A phenylalanine on an exposed strand marks the binding site of this target, a lysozyme inhibitor LprI-like N-terminal domain-containing protein from Pseudomonadota. The starting design, a 94-residue minibinder, paired its last strand with that one and reached across the neighbouring helices. All structures and changes in binding described here were computed from predicted interfaces, and none was measured.

Target sequence: MTLVFISPLCSSSIALANSACDTPQNDFDGLYCLNKVYQEADKELNENYKKLKGKLDSEGKDLLKSGQLAWIEDRNSSCSRREGAEFFVNLDCATNTTIERSQFLQDRIRECASAGCQNSKL

Starting binder sequence: LIYFERLPKDQVEPFLERFRERLAEVLKRRLGITDPEELARRLEEYFSSDGPVRPRIRPAADGDEDDVTLELEITFEKIEIISEVLGVTIHLYR

Predicted starting complex, target first:
Amino acid sequence: MTLVFISPLCSSSIALANSACDTPQNDFDGLYCLNKVYQEADKELNENYKKLKGKLDSEGKDLLKSGQLAWIEDRNSSCSRREGAEFFVNLDCATNTTIERSQFLQDRIRECASAGCQNSKL
Amino acid sequence: LIYFERLPKDQVEPFLERFRERLAEVLKRRLGITDPEELARRLEEYFSSDGPVRPRIRPAADGDEDDVTLELEITFEKIEIISEVLGVTIHLYR
């Protein structure tokens, strides 16, 4: 496992385009690219949440909200930790669970557009 | 990345005010800004919807109604500045 520390005095990194995500030249470029993927996945997740919310009845909206809050807590506790003035984030963990949750919401959206929304799946 | 911290509800606004004040101090020093209007413009960019720092308020995990979880979504490019503002060393790994 390669651990890269980001601090106020850390070395500057070379900002690399999409090639850093495909074949990173070092751990820092890989983390930089992965954090971009994480931010895009988080944005997509929020867009999917809004879209699904708009398709659900009142009960479904409540279930979606409860499930989303539970998922956020699980992401935070599973992928991050705090030790005093030190804060750790596993970017693979955070990115993967965010992509999976976004896909979960997208699957529910497709069901609403076809056979109908199923609150029990929320 | 998402930084998070648990706070009493009545400490959220004071936290965000202190965060903004410290960010202003850090930006002045690191960027050499002397014009108050330029500083104000730079601060507003940080907190814009497209900015590098986006705060969000969540319920506390254990359901304690007196507390919240404050989340700060931070872009990679600004981690060093925000870490200094927070007084926290942020470690990223995979």
């Amino acid at each position: 496992m390669t651990l890269v520390f980001i601090s106020p005095l850390c070395s500057s990194s070379i900002a690399l385009a999409n090639s850093a995500c495909d074949t990173p030249q070092n751990d820092f470029d890989g983390l930089y690219c992965l954090n971009k993927v994480y931010q895009e996945a988080d944005k997509e997740l929020n867009e999917n949440y809004k879209k699904l919310k708009g398709k659900l009845d009142s009960e479904g909206k409540d279930l979606l909200k409860s499930g989303q809050l539970a998922w956020i807590e699980d992401r935070n506790s599973s992928c991050s930790r705090r030790e005093g003035a030190e804060f750790f984030v596993n970017l693979d963990c955070a990115t993967n669970t965010t992509i999976e949750r976004s896909q979960f919401l997208q699957d529910r959206i497709r069901e609403c557009a076809s056979a109908g929304c199923q609150n029990s799946k929320l | 990345l998402i930084y998070f911290e648990r706070l009493p509800k009545d400490q959220v606004e004071p936290f965000l005010e202190r965060f903004r004040e410290r960010l202003a101090e850090v930006l002045k020093r690191r960027l050499g800004i002397t014009d108050p209007e330029e500083l104000a413009r730079r601060l507003e960019e940080y907190f814009s919807s497209d900015g590098p720092v986006r705060p969000r308020i969540r319920p506390a995990a254990d359901g304690d109604e007196d507390d919240v979880t404050l989340e700060l979504e931070i872009t990679f490019e600004k981690i060093e500045i925000i870490s200094e503002v927070l007084g926290v060393t942020i470690h990223l790994y995979r």

Each mutant was built on the current lead, initially the starting design. Replaced residues always belong to the binder, and their contact partners to the target.

The first mutant was E5D/R30N/R58K. Glu5 had grazed target Arg82, Arg30 had no steady partner, and Arg58 had rested against Ile72. Judged against the current lead, its predicted hold was far looser. None of the new residues kept a steady contact, and binder Arg56 lost its salt bridge to target Asp42. Lysine retains the charge but lacks arginine's flat guanidinium group, which may have suited Ile72.

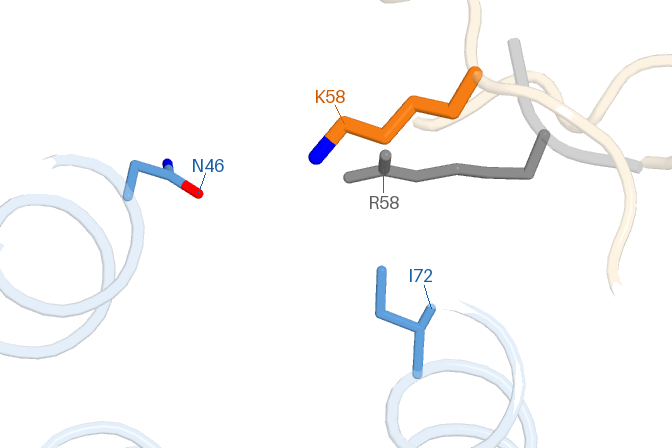
R58K with target Asn46 and Ile72, showing the old side chain in gray, the new in orange and the target's residues in blue. Only one of the repeated predictions is pictured each time, with dashes for its possible hydrogen bonds; only those that persist from model to model count as bonds in the text.

In I2E/E5D/Y93Q, Ile2 had lain against target Tyr38, Glu5 had brushed Arg82, and Tyr93 had covered Phe88, Val89 and Asn90 while pairing backbones with Val89 and Leu91. Predicted binding strength fell far below the current lead's. No reliable placement emerged, so I could only suspect that a charge suited the Tyr38 contact poorly.

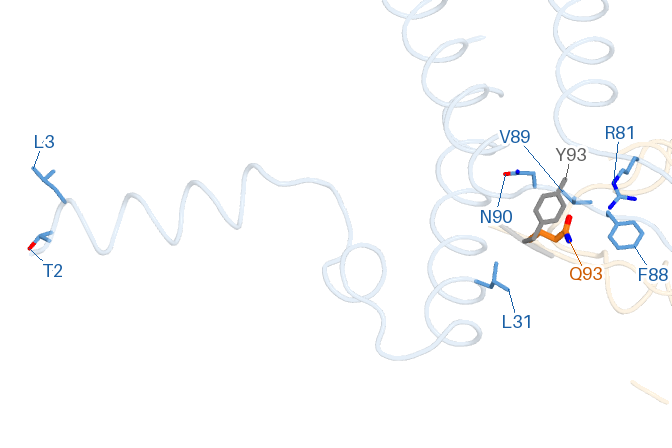
Y93Q with target Phe88, Val89 and Asn90.

Y3F/E71V/Y93V changed Tyr93 again, along with Tyr3, which had hydrogen-bonded to target Arg82 and leaned on Phe87, and Glu71, the salt-bridge partner of Arg75. Modelled affinity was greatly diminished, and the complex was uncertain. Removing both the hydroxyl and the carboxylate may have left those target arginines poorly satisfied.

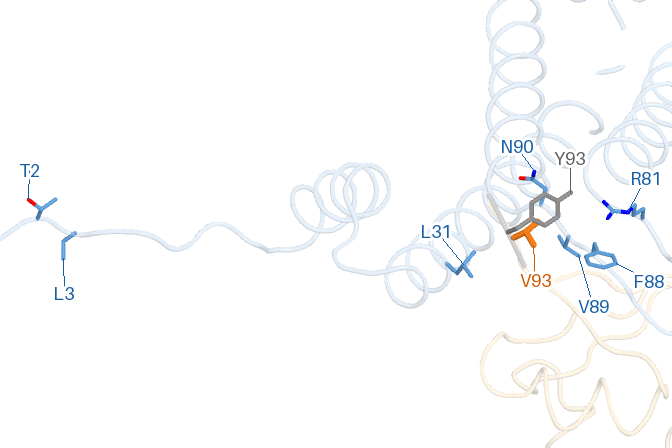
Y93V beside target Phe88, Val89 and Asn90.

P52S/F76P/V88I altered the binder's loops. Pro52 had no lasting contact, Phe76 had nestled among target Phe28, Leu31, Tyr32 and Asn35, and Val88 had met Ala85 and Glu86. With the current lead as baseline, computed affinity dropped sharply. The binder found no convincing position, perhaps because proline could not fill the ring's greasy niche and constrained the loop.

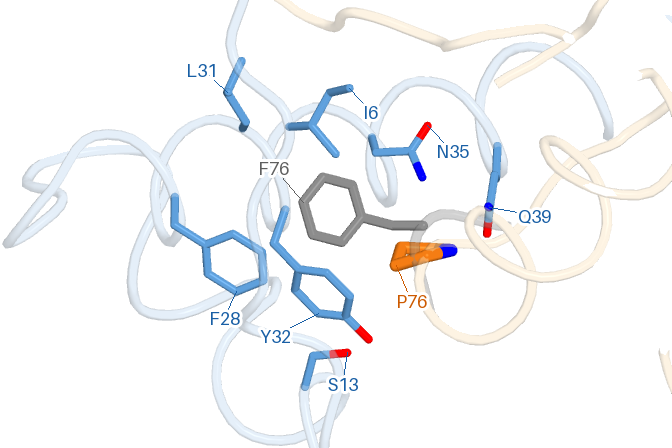
F76P with target Phe28, Leu31, Tyr32 and Asn35.

Next came P59I/A61L/R94M. Pro59 had touched target Leu69, Ala61 had touched Glu73, and Arg94 had lain along Leu31 and Leu34 with a salt bridge to Asp92. Carrying these replacements, the binder was predicted to bind worse. Ile59 and Leu61 only skimmed Leu69, while Met94 kept the leucine contacts but lost the bridge. New salt bridges elsewhere apparently did not compensate.

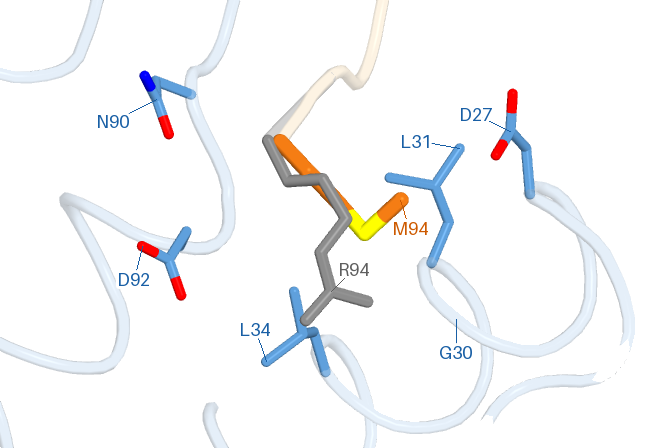
R94M with target Leu31, Leu34 and Asp92.

For L1I/F4K/I90H, the backbone of Leu1 had bonded to target Asn35, Phe4 had sat against Asn76, Ser80 and Phe87, and Ile90 had grazed Phe87. In predicted binding, the mutant was far inferior to the current lead. Its placement was unresolved, although a lysine so close to target Arg82 was one plausible liability.

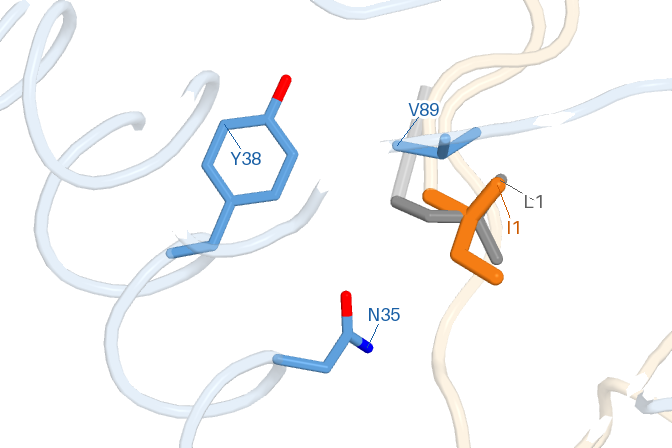
L1I, overlaid on the earlier design's pose, with target Asn35, Tyr38 and Val89.

L1Y/R58F/Y93D revisited Leu1 at target Asn35, Arg58 at Ile72 and Tyr93 along the exposed strand. Judged against the current lead, its modelled hold was firmer, and it became the new lead. Tyr1 reached Arg75, Asn76 and Val89 and hydrogen-bonded to Tyr38 and Ser80. Phe58 spanned both Leu69 and Ile72, a sensible match for that hydrophobic helix face. Asp93 gave up the ring's packing but kept the backbone pairing, suggesting the ring was dispensable. The gain could not be assigned to any single replacement.

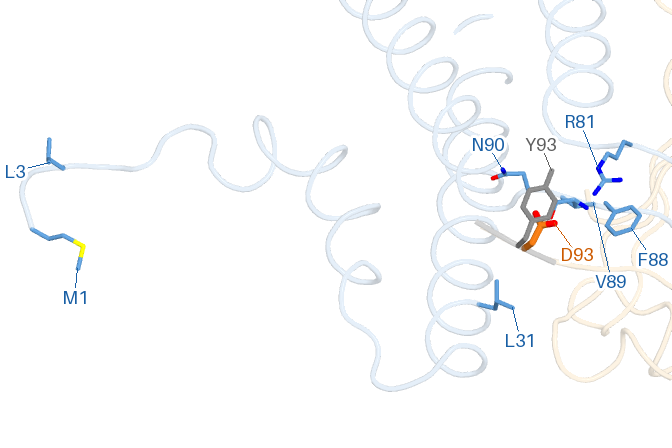
Y93D with target Phe88, Val89 and Asn90.

In E71Q/T89Y/R94N, Glu71 had engaged target Arg75 and Asn76, Thr89 had paired backbones with Ala85 and Phe87, and Arg94 had rested on Leu31 and Leu34. Binding strength was predicted to be much lower than the current lead's. There was no trustworthy complex to inspect, but glutamine cannot form a salt bridge, and asparagine offers leucines little hydrocarbon.

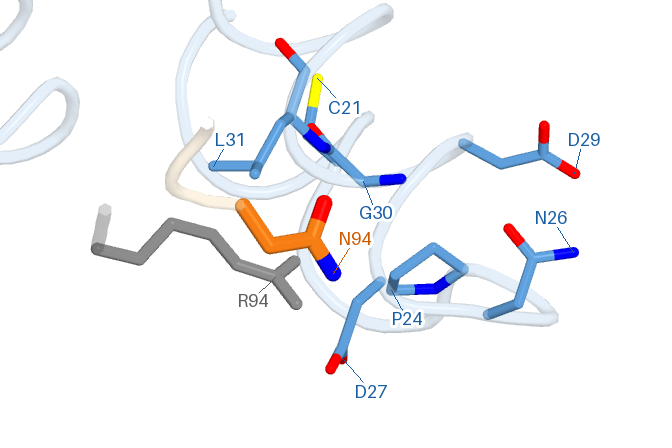
R94N, overlaid on the earlier design's pose, near target Asp27, Gly30 and Leu31.

I2V/I90V/D93E changed each side chain by one carbon. Both isoleucines had only brushed the target around Phe87, and Asp93 had paired with Val89 and Leu91. Computed affinity was heavily diminished. No dependable arrangement was found, and the earlier contacts did not explain so large an effect.

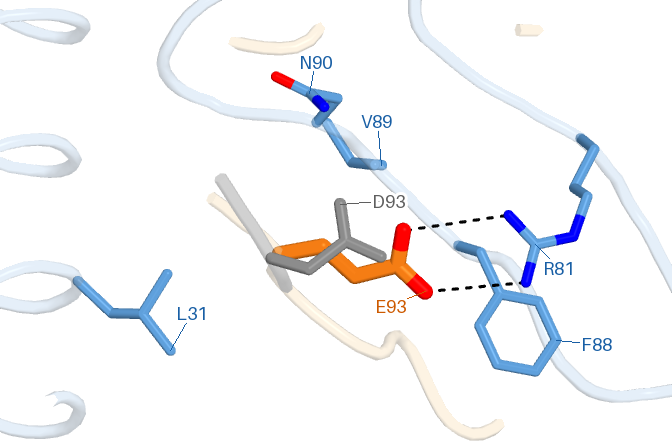
D93E with target Phe88, Val89 and Asn90.

I90R/L92I/R94M concerned the binder's C-terminal end, where Ile90 had skimmed target Phe87, Leu92 had met Val89 and Leu91, and Arg94 had met Leu31 and Leu34. Relative to the current lead, it lowered predicted affinity steeply. The pose was undetermined. Arginine at a largely inward-looking hydrophobic position may have disturbed the pairing strand.

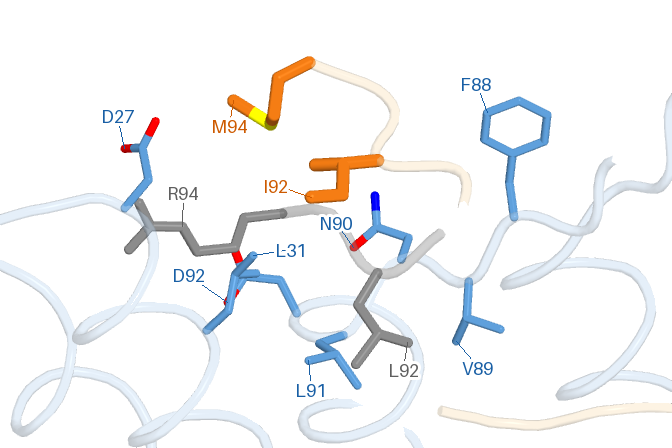
R94M and L92I, overlaid on the earlier design's pose, with target Leu31, Val89, Leu91 and Asp92.

Y1G/F4N/T69L replaced Tyr1, with its bonds to target Tyr38 and Ser80, Phe4, which had lain on Asn76 and Phe87, and Thr69, which had grazed Asn76. Carrying these changes, the binder was expected to bind better, and it took over as the current lead. Gly1 restored the backbone bond to Asn35, and binder Ile2 returned to Tyr38. Asn4 kept the packing and hydrogen-bonded to Ser80, while Leu69 lightly touched target Ile72 and Asn76. I inferred that the N-terminus could settle without large rings, with a small amide suiting the polar rim, though no replacement was tested alone.

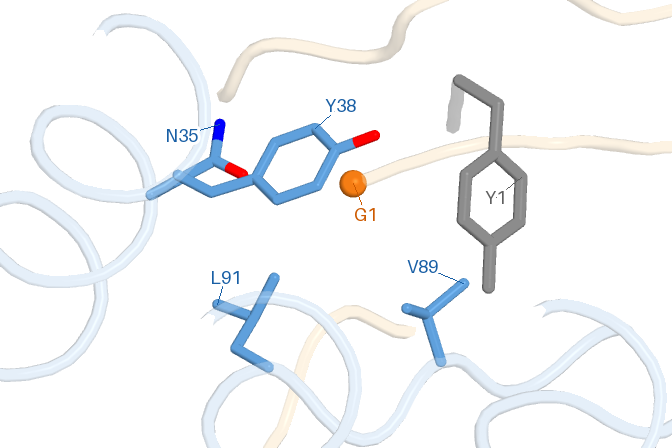
Y1G, with the old binder overlaid on the new pose, near target Asn35, Tyr38 and Val89.

In F58V/E71Y/T75N, Phe58 had covered target Leu69 and Ile72, Glu71 had bonded to Arg75 and Asn76, and Thr75 had brushed Asn35 and Gln39. As modelled, this was a much inferior binder. Val58 reached only Leu69, Tyr71 traded its polar bonds for contact with Ile72, and Asn75 changed little. Binder Asn4 also lost its contacts, so the damage seemed to spread beyond the replaced sites.

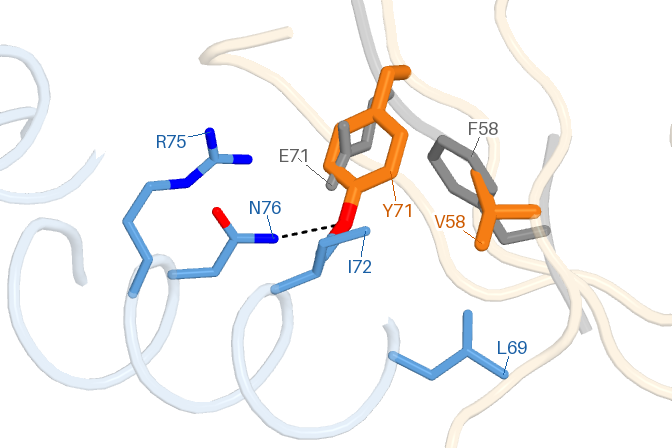
E71Y and F58V with target Leu69, Ile72, Arg75 and Asn76.

Y3D/N4T/T89R changed residues around target Phe87. Tyr3 and Asn4 had both leaned on it, bonding to Arg82 and Ser80 respectively, and Thr89 had paired with its backbone. Against the current lead, the predicted hold was far looser. No credible complex formed, possibly because the shorter aspartate could neither cover Phe87 nor reach Arg82.

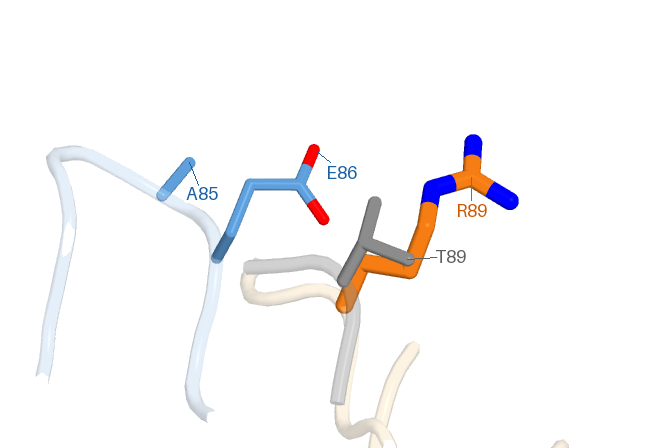
T89R with target Ala85 and Glu86.

D62F/E73S/L92F removed binder Asp62, close to target Glu73, and binder Glu73, which had bonded to Gln39 but sat near Asp42. Leu92 had rested on Val89 and Leu91. Computed binding strength was about level with the current lead's, so the lead was kept. Phe62 met target Ala70 and Glu73, Phe92 additionally reached Asn35, and both like-charge pairings disappeared. Ser73 made no steady contact, and losing the Gln39 bond may have offset those gains.

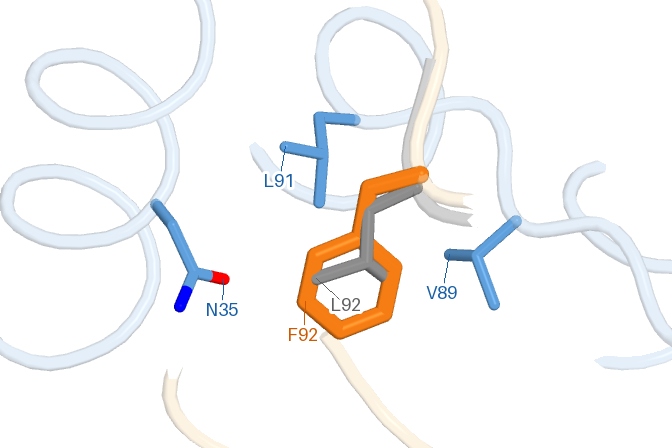
L92F with target Asn35, Val89 and Leu91.

For E5Y/F58E/V88M, Glu5 had grazed target Arg82, Phe58 had covered Leu69 and Ile72, and Val88 had fitted against Arg82, Glu86 and Phe87. Predicted affinity was severely diminished. The binder could not be placed with confidence, but a carboxylate facing that leucine and isoleucine was a likely mismatch.

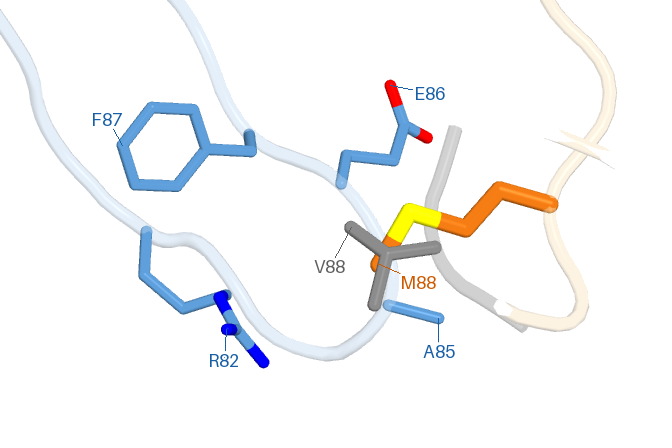
V88M, overlaid on the earlier design's pose, with target Arg82, Glu86 and Phe87.

P59R/T89A/R94M replaced Pro59 at target Leu69, Thr89 in the strand pairing, and Arg94, again bridged to Asp92. From the current lead's baseline, modelled affinity fell a long way. Ala89 preserved the backbone bonds, but Arg59 scarcely reached Leu69, Met94 forfeited the bridge, and binder Glu77 let go of target Tyr32. Strand pairing alone was apparently insufficient.

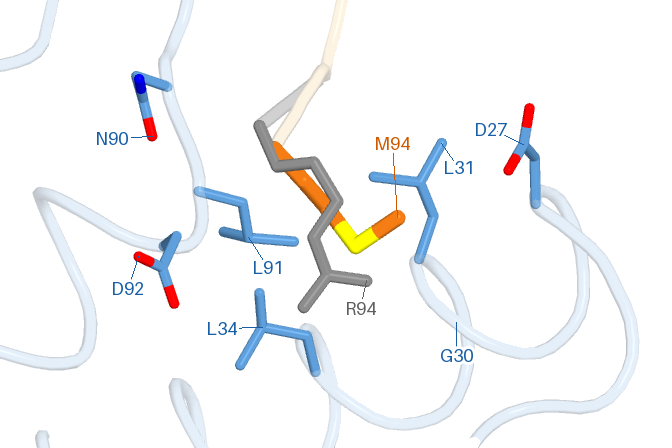
R94M with target Gly30, Leu31, Leu34 and Asp92.

In F58M/A61Y/F76I, Phe58 had spanned target Leu69 and Ile72, Ala61 had touched Leu69 and Glu73, and Phe76 had filled the niche beside Tyr32. Carrying these replacements, the binder was predicted to bind worse than the current lead. Tyr61 added Ala70 but lost a backbone bond to target Glu73. Met58 kept only Ile72, and Ile76 lost Phe28 and Asn35. Hydrophobicity without a ring's breadth seemed inadequate at these sites.

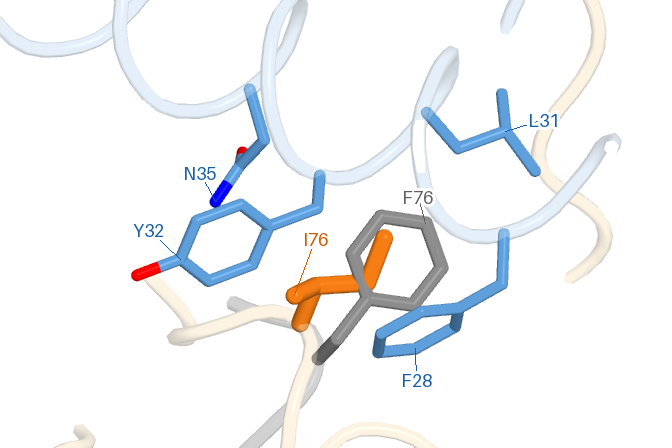
F76I with target Phe28, Leu31, Tyr32 and Asn35.

The best design overall was the lead established by Y1G/F4N/T69L, differing from the start by L1G/F4N/R58F/T69L/Y93D. It had a confidently modelled interface and far better predicted binding than the starting design.

Final binder sequence: GIYNERLPKDQVEPFLERFRERLAEVLKRRLGITDPEELARRLEEYFSSDGPVRPRIFPAADGDEDDVLLELEITFEKIEIISEVLGVTIHLDR

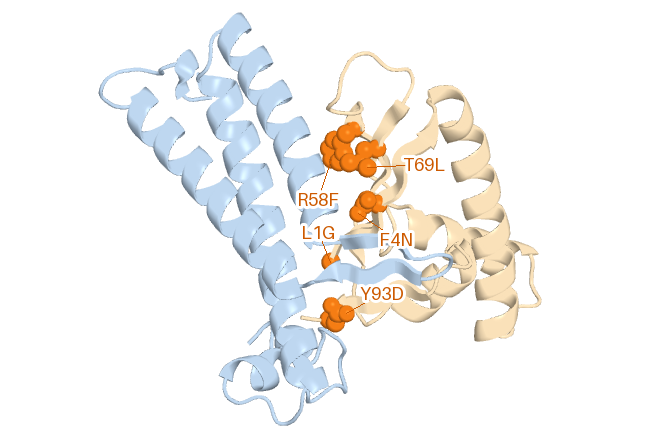
The final complex, with the target in pale blue, the binder in pale orange and side chains that differ from the start as orange spheres.

The predictions favored a binder whose residues 89, 91 and 93 paired backbones with the target from Ala85 to Leu91, flanked by aromatic rings on the helices: Phe58 over target Leu69 and Ile72, and Phe76 among Phe28, Leu31 and Tyr32. They also favored complementary charges, with binder Glu71 at Arg75, Arg56 at Asp42, and Arg94 lying along Leu31 and Leu34 to reach Asp92. At the binder's N-terminus, the preferred combination was glycine at 1, isoleucine against Tyr38, tyrosine bonded to Arg82, and asparagine bonded to Ser80 beside Phe87.

Because replacements always came in groups, the warnings were inferences too. The predictions disfavored mutants that gave up the rings at binder positions 3, 58 or 76, removed the charges at 71 or 94, replaced Pro59, or altered positions 88 to 90 beside the target's exposed strand.